Antibody variants against an Omegavirus DNA binding protein

A tyrosine stands out from a helix of the target, a DNA binding protein from Omegavirus, offering both a ring to pack against and a hydroxyl for hydrogen bonds. It shares the site with two phenylalanines and several acidic residues.

Target sequence: MPGIEPVPGTQSKLESKGTGTMDITALISTASEGLAWLEENADTAELDALRTRRGEARAAAHRAFVHANDDEDFNRAYDLLIAIDRY

Starting antibody Fv: VH: EVQLVQSGAEVKKPGESLKISCKGSGYSLTDDMIGWVRQMPGKGLEWMGDILPETSATTYSEKFKVQVTISADKSISTAYLQWSSLKASDTAMYYCARIMRDSGGSLIKVYDYWGQGTLVTVSS VL: DIVMTQTPLSLSVTPGQPASISCRSSQSLVKSGGKIYLHWYLQKPGQSPQLLIYKNSNRFSGVPDRFSGSGSGTDFTLKISRVEAEDVGVYYCSQSIGYPWTFGQGTKVEIK

Co-folded model of the target and the binder:
């Protein structure tokens, strides 16, 4: 048996089967939105806001990278990690 | 052509620290993903974790995450595996390996090139 | 963790004869779109592992066509159509569908 059992009452592809569920699409969206914010605001944002937004985007991208379902999501998360790191 | 060159064999005592390295030879591994794999004497292969040197993003096997630190110095194209306090049970061969890329440069979730290995012997 | 189970663990083959190695996973290694995250490595005596077959059926660059991979779901097979002396070593299947990536126990292939 894997160490994770299905979550009752859900039919989500991400997590009908486990405790703790990854929505890869949502993680990629969060990272992408964070990157877009960085692209628009890095020159003008306060340093604390910049650090917070960069950190949140990076964490989402890294989780997507670790839990990617297929090669496309894996590579999208990789590209996001690289891009976010530049800020 | 592409080579991953690891640091030399180590003979250590329990309680000592150790940092072993994996360096891209003839290319920079900065943009790659580098994994570390343990092979205990006479045993099979065990994935320990990986790192993306460009960003220092690091993922650990739960088995190893409190036992080792994986790191990189992208300025010298080098990844590292480190123990703060070695145990006799850490005696093993340690390999680094890089993730494969297709002809378009996209990552494929498999290791194509492996370092030559670093034998670590820990004995009192 | 996804457990990878290889059979046999040891195989003695007359040169020129075929060999077949089975790998079974505790969970499906197939994702939507039909992609299969099962790979085969060979570790020759005294050497590092080298990639043979990736994503079930793709031969890595330089790998002879006598090596082939097949299977789906949880059952996979590596075949060597005619074993040569250079093929001796330990063969590992591996999955990368999920972290931690895991390996089978290995199948030692020898020439008799």
């Amino acid at each position: 048996m894997p160490g994770i059992e299905p979550v009752p009452g859900t039919q989500s592809k991400l997590e009908s089967k486990g405790t703790g569920t990854m929505d890869i699409t949502a993680l990629i969206s969060t990272a992408s939105e964070g990157l877009a914010w960085l692209e628009e605001n890095a020159d003008t944002a306060e340093l604390d806001a910049l650090r917070t937004r960069r950190g949140e985007a990076r964490a989402a991208a890294h989780r997507a990278f670790v839990h990617a379902n297929d090669d496309e999501d894996f590579n999208r998360a990789y590209d996001l990690l690289i891009a976010i790191d530049r800020y | 052509e592409v080579q991953l060159v690891q640091s030399g064999a180590e003979v250590k005592k329990p309680g000592e620290s150790l940092k072993i390295s994996c360096k891209g030879s003839g290319y920079s591994l900065t943009d790659d993903m580098i994994g570390w794999v343990r092979q205990m004497p006479g045993k099979g292969l065990e994935w320990m974790g990986d790192i993306l040197p460009e960003t220092s993003a690091t993922t650990y096997s739960e088995k190893f995450k409190v036992q080792v630190t994986i790191s990189a110095d992208k300025s010298i194209s080098t990844a590292y595996l480190q123990w703060s306090s070695l145990k006799a049970s850490d005696t093993a061969m340690y390999y680094c390996a890089r993730i494969m890329r297709d002809s378009g440069g996209s990552l494929i979730k498999v290791y194509d090139y492996w370092g030559q290995g670093t034998l670590v012997t820990v004995s009192s | 963790d996804i457990v990878m189970t290889q059979t046999p663990l040891s195989l003695s083959v007359t040169p020129g004869q075929p060999a077949s190695i089975s790998c079974r996973s505790s969970q499906s290694l197939v994702k939507s779109g039909g992609k299969i995250y099962l790979h085969w490595y060979l570790q020759k005596p005294g050497q590092s592992p080298q990639l043979l077959i990736y994503k079930n059926s793709n031969r890595f660059s330089g790998v002879p066509d006598r090596f082939s991979g097949s299977g789906s779901g949880t059952d996979f097979t590596l075949k060597i159509s005619r074993v040569e002396a250079e093929d001796v070593g330990v063969y590992y299947c591996s999955q990368s569908i999920g972290y931690p990536w895991t390996f089978g126990q290995g199948t030692k292939v020898e020439i008799k």

Binder residues carry H: for the heavy chain or L: for the light, numbered sequentially along each chain. Target residues, such as that tyrosine, Y78, have no prefix. All structures and effects on binding here are computed, not measured in a laboratory. Each round mutates the reference, meaning the best design so far.

Round 1. H:L107, in CDR-H3, rests against F74 and Y78 and makes a backbone hydrogen bond to N75. In what direction, if any, would H:L107Y move binding?

Prediction: Sharply downward. The variant finds no reliable placement on the target. Tyrosine is probably too bulky for the space beside the two rings. The starting design remains the reference.

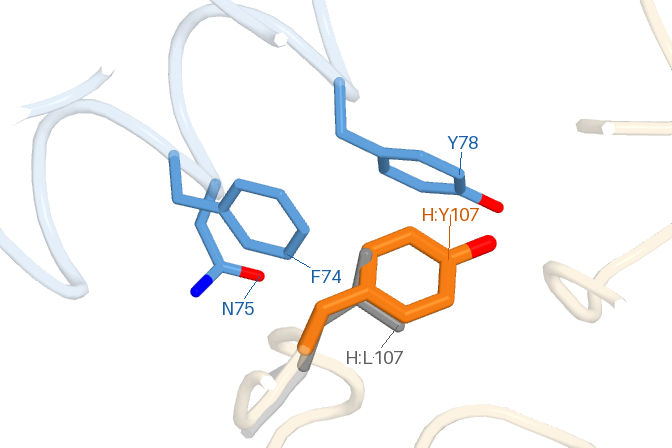
H:L107Y laid onto the earlier pose beside F74, N75 and Y78, with the old side chain gray, the new one orange and target residues blue. Throughout, dashed lines are the polar contacts of just the one model drawn; a bond that most other predictions lack is treated as absent in the text.

Round 2. In CDR-H2, H:E54 touches I82 near the similarly charged D85, while H:S56 grazes R58. Does a variant with H:E54H and H:S56W bind better or worse than the reference?

Prediction: Neither, it is about the same. Histidine keeps the I82 contact, tryptophan hardly reaches R58, and H:L52 loses L81. Removing the acid brings no evident benefit in this pairing, and neither mutation is kept.

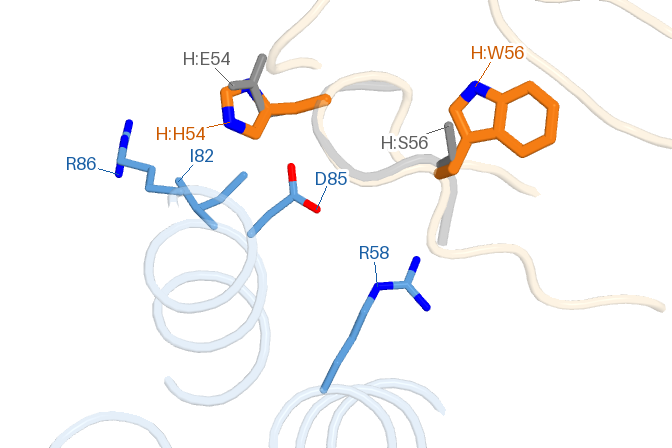
H:E54H and H:S56W with R58, I82, D85 and R86.

Round 3. L:K31, in CDR-L1, lies against N69 in a target loop. Would you expect L:K31D to loosen the binder's hold?

Prediction: No, it tightens it, and the variant becomes the reference. The aspartate sits against D70, a pairing of like charges that does not explain the gain. The benefit may be indirect: H:K109 adds hydrogen bonds with N69 and D71, and H:L52 reaches I82, although L:Y37 loses a hydrogen bond to D71.

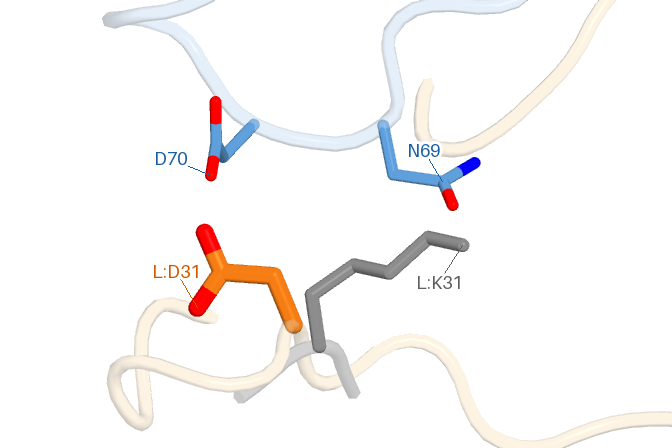
L:K31D with N69 and D70.

Round 4. H:T55, in CDR-H2, nestles against L81, I82 and D85, with a backbone hydrogen bond to R58. Which way, if any, would H:T55K move binding?

Prediction: Far downward, leaving no dependable model of the complex. Lysine could in principle pair with D85, but its long chain likely cannot fit where the compact threonine sits. Threonine stays.

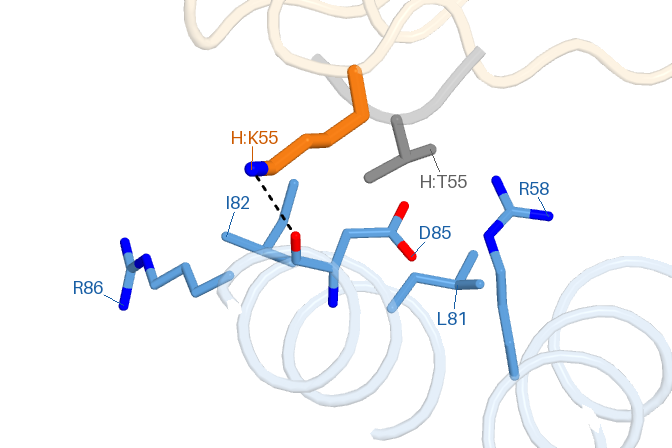
H:T55K with R58, L81, I82, D85 and R86.

Round 5. H:L52, in CDR-H2, contacts Y78, L81 and I82. Suppose you are deciding whether to order H:L52R. Does it bind better or worse than the reference?

Prediction: Much worse, and it is dropped. No convincing bound arrangement emerges, plausibly because arginine forces a large, charged group into a hydrophobic patch.

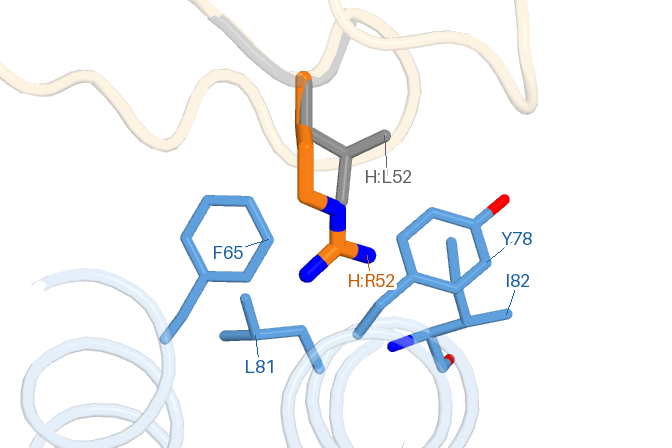
H:L52R laid onto the earlier pose, with F65, Y78, L81 and I82.

Round 6. L:K55, in CDR-L2, forms a salt bridge with D71. Would you expect L:K55E to loosen the hold?

Prediction: Yes, it loosens, so lysine stays. Glutamate puts a negative charge beside D71, presumably turning attraction into repulsion. L:K35 picks up a salt bridge to D71 and L:Y37 regains its hydrogen bond there, but H:K109 loses its bonds to A68, N69 and D71.

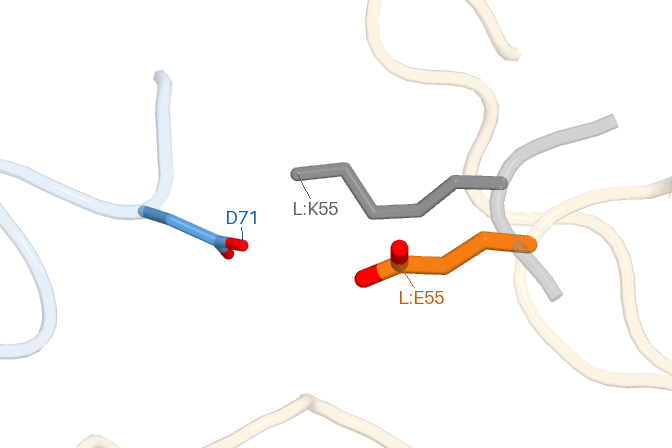
L:K55E with D71.

Round 7. H:A57, in CDR-H2, touches the target's H62, and H:L107 lies on F74 and Y78 while bonding to N75. In what direction, if any, would H:A57S with H:L107S move binding?

Prediction: Steeply downward. The binder cannot be placed with confidence, and both mutations are discarded. Losing leucine's nonpolar cover over the rings is a plausible cause, but the two effects cannot be separated.

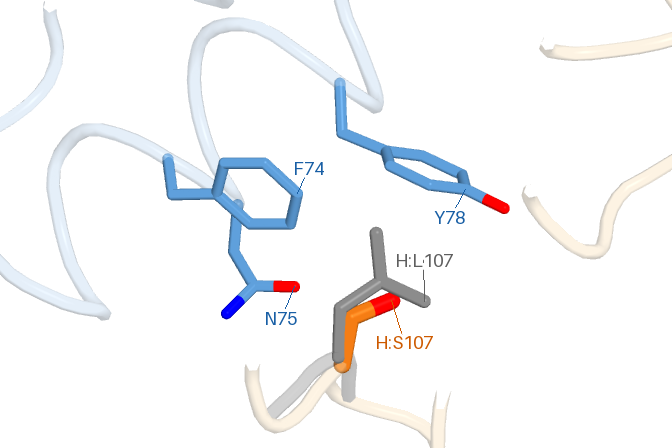
H:L107S with F74, N75 and Y78.

Round 8. H:T59, in CDR-H2, hydrogen bonds to the target's H62 and leans on V66. Does H:T59N bind better or worse than the reference?

Prediction: Neither, and the reference stands. Asparagine preserves the hydrogen bond but gives up V66. Elsewhere, E72 gains a salt bridge with L:K35 and an acidic neighbor in L:D31. Either small polar residue seems adequate here.

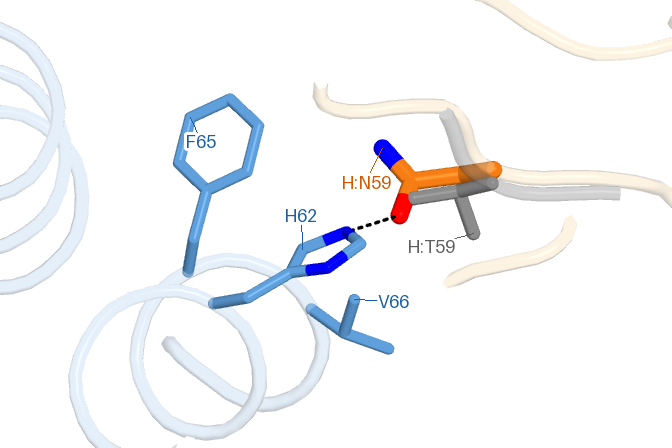
H:T59N with the target's H62, F65 and V66.

Round 9. H:S56 has only a glancing contact with R58. Would H:S56D loosen the hold?

Prediction: No, the hold is unchanged, and serine stays. Aspartate also just brushes R58, forming no salt bridge, while H:K109 loses its backbone bond to D71. The opposite charges appear too loosely associated to help.

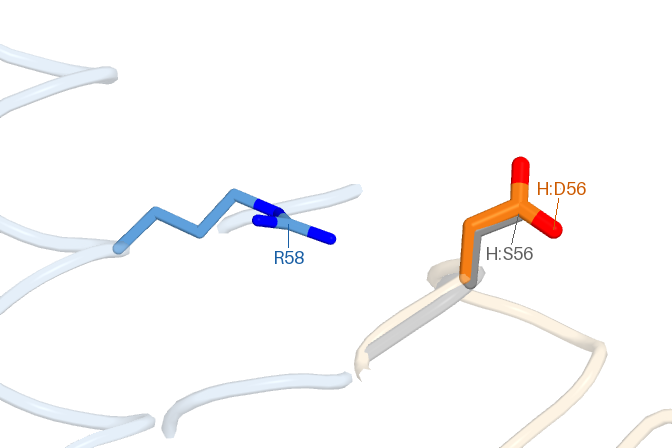
H:S56D with R58, the old binder laid onto the new pose.

Round 10. H:K109, in CDR-H3, lies against F74, hydrogen bonds to the backbone of A68 and N69, and bonds through its own backbone to D71. Where, if anywhere, would H:K109Y move binding?

Prediction: Strongly downward, with no trustworthy bound structure. A rigid, neutral ring probably cannot replace a flexible, positive side chain between F74 and the acidic loop. Lysine is retained.

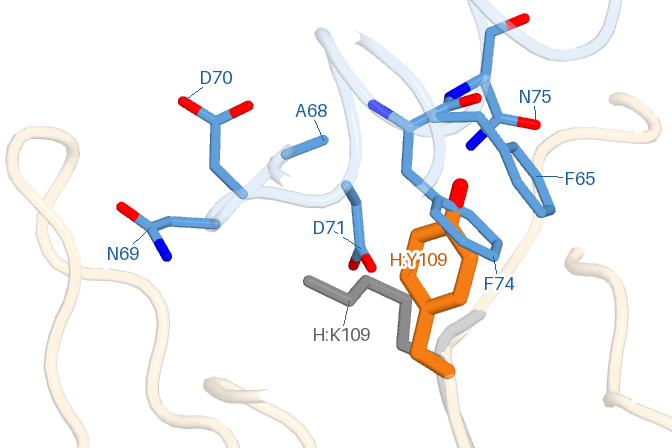
H:K109Y laid onto the earlier pose, with F65, A68, N69, D70, D71, F74 and N75.

Round 11. H:A57 touches the target's H62, while L:I97, in CDR-L3, packs against N69 and makes a backbone hydrogen bond to it. Does H:A57W with L:I97L bind better or worse than the reference?

Prediction: Worse; binding drops, and neither is kept. Tryptophan spreads across the target's S12, R58, H62 and L81, and leucine retains only the backbone bond. The binder shifts, with H:L52 trading I82 for F65 and H:T55 losing its bond to R58. The large ring may push CDR-H2 out of place, though neither mutation is tested alone.

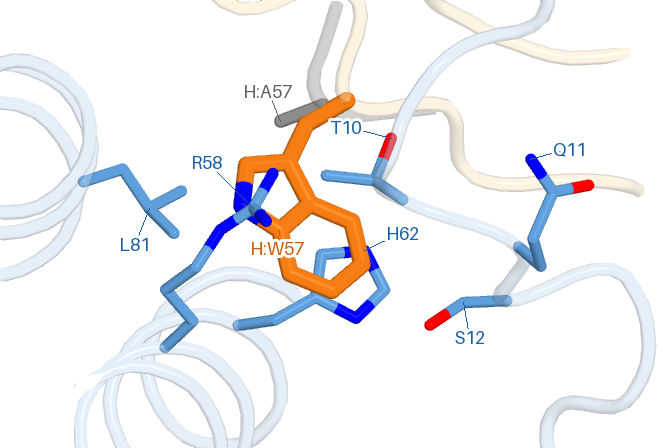
H:A57W with the target's T10, Q11, S12, R58, H62 and L81, the old binder laid onto the new pose.

Round 12. H:S106, in CDR-H3, scarcely reaches N75, and L:I97 still rests on N69. Would you expect H:S106R with L:I97R to loosen the hold?

Prediction: No, the pair tightens it, and both enter the reference. H:R106 lies along N75, hydrogen bonds to its side chain and backbone, and forms a salt bridge with D79. L:R97 bonds to the backbone of N69, while H:K109 loses its bonds to A68, N69 and D71. Positive charge plausibly suits this acidic surface, but this round cannot divide the credit.

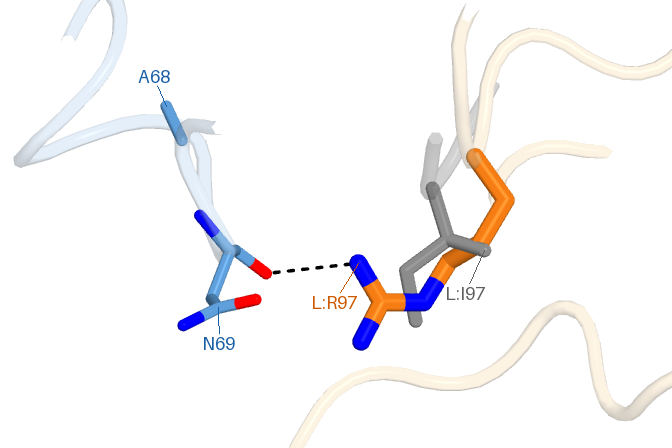
L:I97R with A68 and N69.

Round 13. H:E54 still touches I82 close to D85. In what direction, if any, would H:E54V move binding?

Prediction: No direction; it stays put, as does the reference. Valine keeps the I82 contact without the charge. Together with the earlier histidine, this suggests that repulsion from D85 costs little.

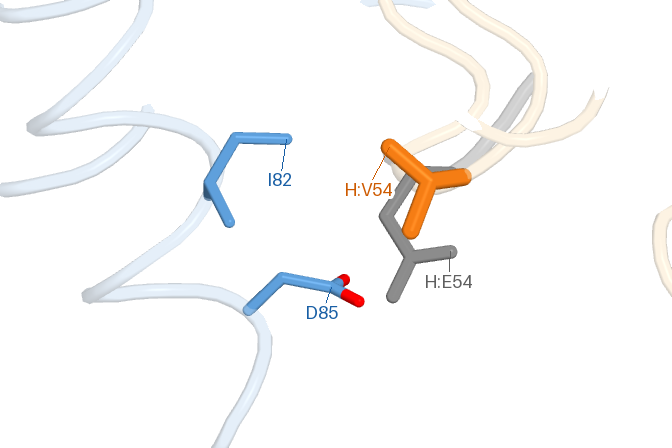
H:E54V with I82 and D85, the old binder laid onto the new pose.

Round 14. In the current reference, H:L52 sits against F65 and Y78. Does H:L52I bind better or worse?

Prediction: Better; binding improves, and the mutation is carried forward. Isoleucine touches the same two rings, while hydrogen bonds from H:D31 to Y78 and from H:R106 to N75 disappear. These contacts do not explain the gain, though branching nearer the backbone may give a snugger fit.

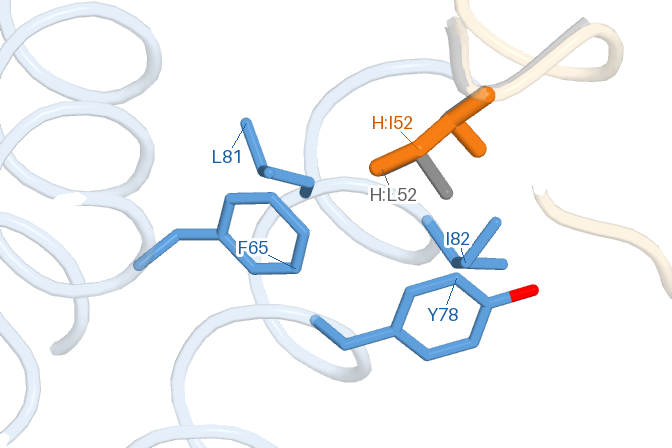
H:L52I with F65, Y78, L81 and I82, the old binder laid onto the new pose.

Round 15. L:R97 hydrogen bonds to the backbone of N69. Would the reversal L:R97I loosen the hold?

Prediction: No, the hold is about the same, and arginine stays. Isoleucine recovers its N69 contacts, H:K109 bonds again to A68 and N69, and L:Y37 touches D70. Since this arginine seems dispensable, H:S106R is the likelier source of the gain in round 12.

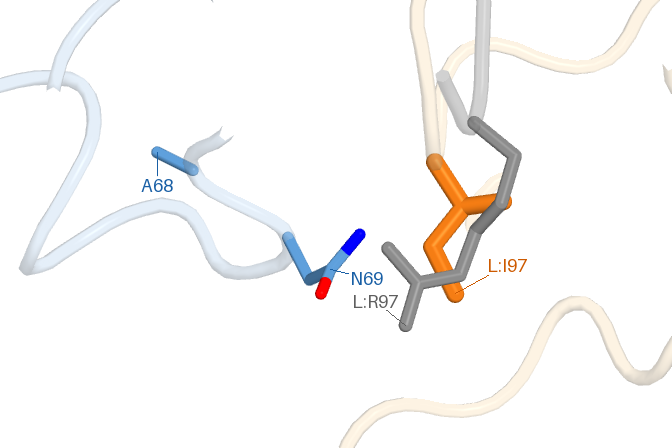
L:R97I with A68 and N69.

Round 16. H:L107 still covers F74 and Y78, with its backbone bonded to N75. Which way, if any, would H:L107V move binding?

Prediction: Downward, so leucine stays. Valine keeps the same partners, but H:M33 and H:I99 lose F74, while H:M33 and H:D31 gain contacts with Y78. The shorter side chain seems to unsettle the packing around F74.

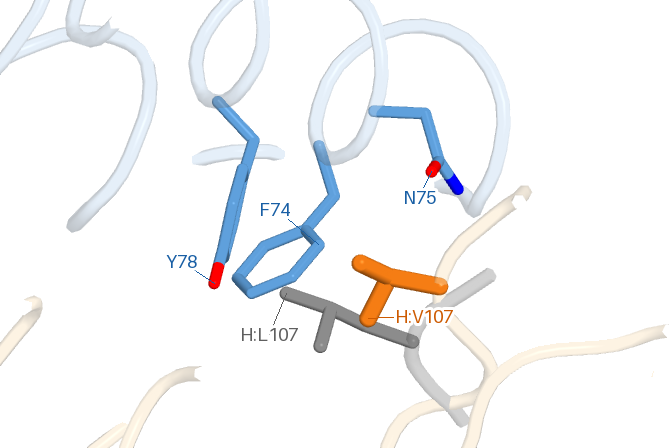
H:L107V with F74, N75 and Y78.

Round 17. L:R97 reaches the backbone of N69, and L:R97K would preserve its charge. Does this variant bind better or worse than the reference?

Prediction: Neither, and it is not adopted. Lysine only skims A68 and N69, which suggests that the arginine's hydrogen bond contributes little.

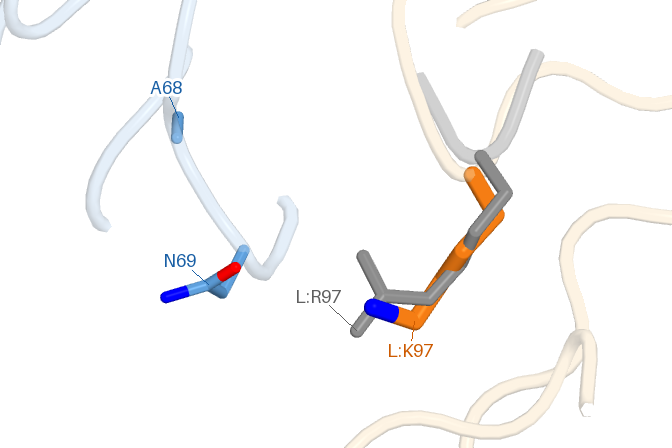
L:R97K with A68 and N69.

Round 18. L:G98, in CDR-L3, has no lasting contact with the target. Would you expect L:G98Q to loosen the hold?

Prediction: No, the hold is unchanged, and glycine stays. Glutamine finds no consistent partner either, so the position probably lies outside the working interface.

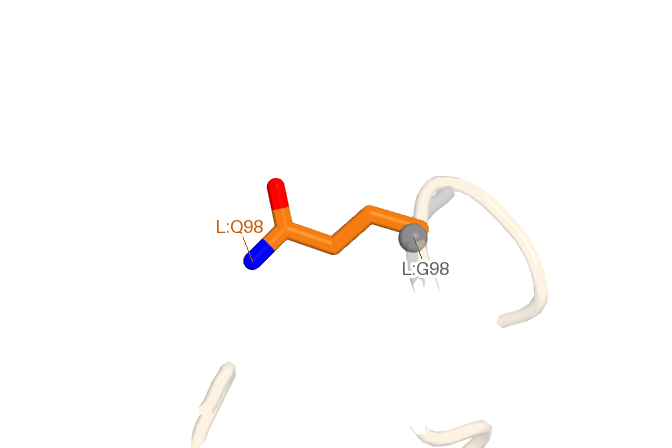
L:G98Q, with no target residue near enough to draw.

The best design overall is the one from round 14, carrying H:L52I, H:S106R, L:K31D and L:I97R. It is predicted to bind far better than the start, and its interface is modelled with confidence.

Final sequence: VH: EVQLVQSGAEVKKPGESLKISCKGSGYSLTDDMIGWVRQMPGKGLEWMGDIIPETSATTYSEKFKVQVTISADKSISTAYLQWSSLKASDTAMYYCARIMRDSGGRLIKVYDYWGQGTLVTVSS VL: DIVMTQTPLSLSVTPGQPASISCRSSQSLVDSGGKIYLHWYLQKPGQSPQLLIYKNSNRFSGVPDRFSGSGSGTDFTLKISRVEAEDVGVYYCSQSRGYPWTFGQGTKVEIK

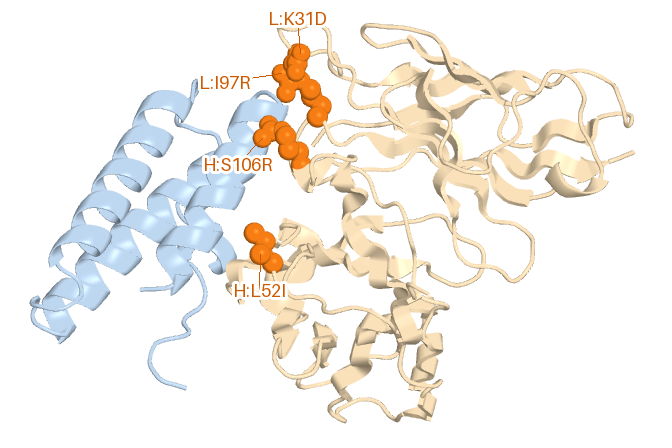
The whole final complex, with the target pale blue, the binder pale orange and side chains that differ from the start as orange spheres.

The predictions favor a binder that covers F65, F74 and Y78 with closely fitted nonpolar side chains. Of the residues tried, isoleucine does best at H:52 and leucine at H:107, supported by H:M33, H:I99 and a hydrogen bond from H:R101 to Y78. They also favor a compact threonine at H:55, against I82 and D85, and a flexible lysine at H:109, beside F74.

Around that core, they favor lysine at L:55 to pair with D71, probably arginine at H:106 near N75, and a small hydrogen bonding residue at H:59. Charge needs judging position by position, since aspartate outperforms lysine at L:31 despite neighboring D70. H:54, H:56, L:97 and L:98 appear tolerant of change.

The changes to avoid, on these predictions, are long charged residues at H:52 or H:55, tyrosine at H:107 or H:109, a shorter side chain at H:107, and an acid at L:55. Alanine is the safer choice at H:57, although its replacements are seen only alongside other mutations.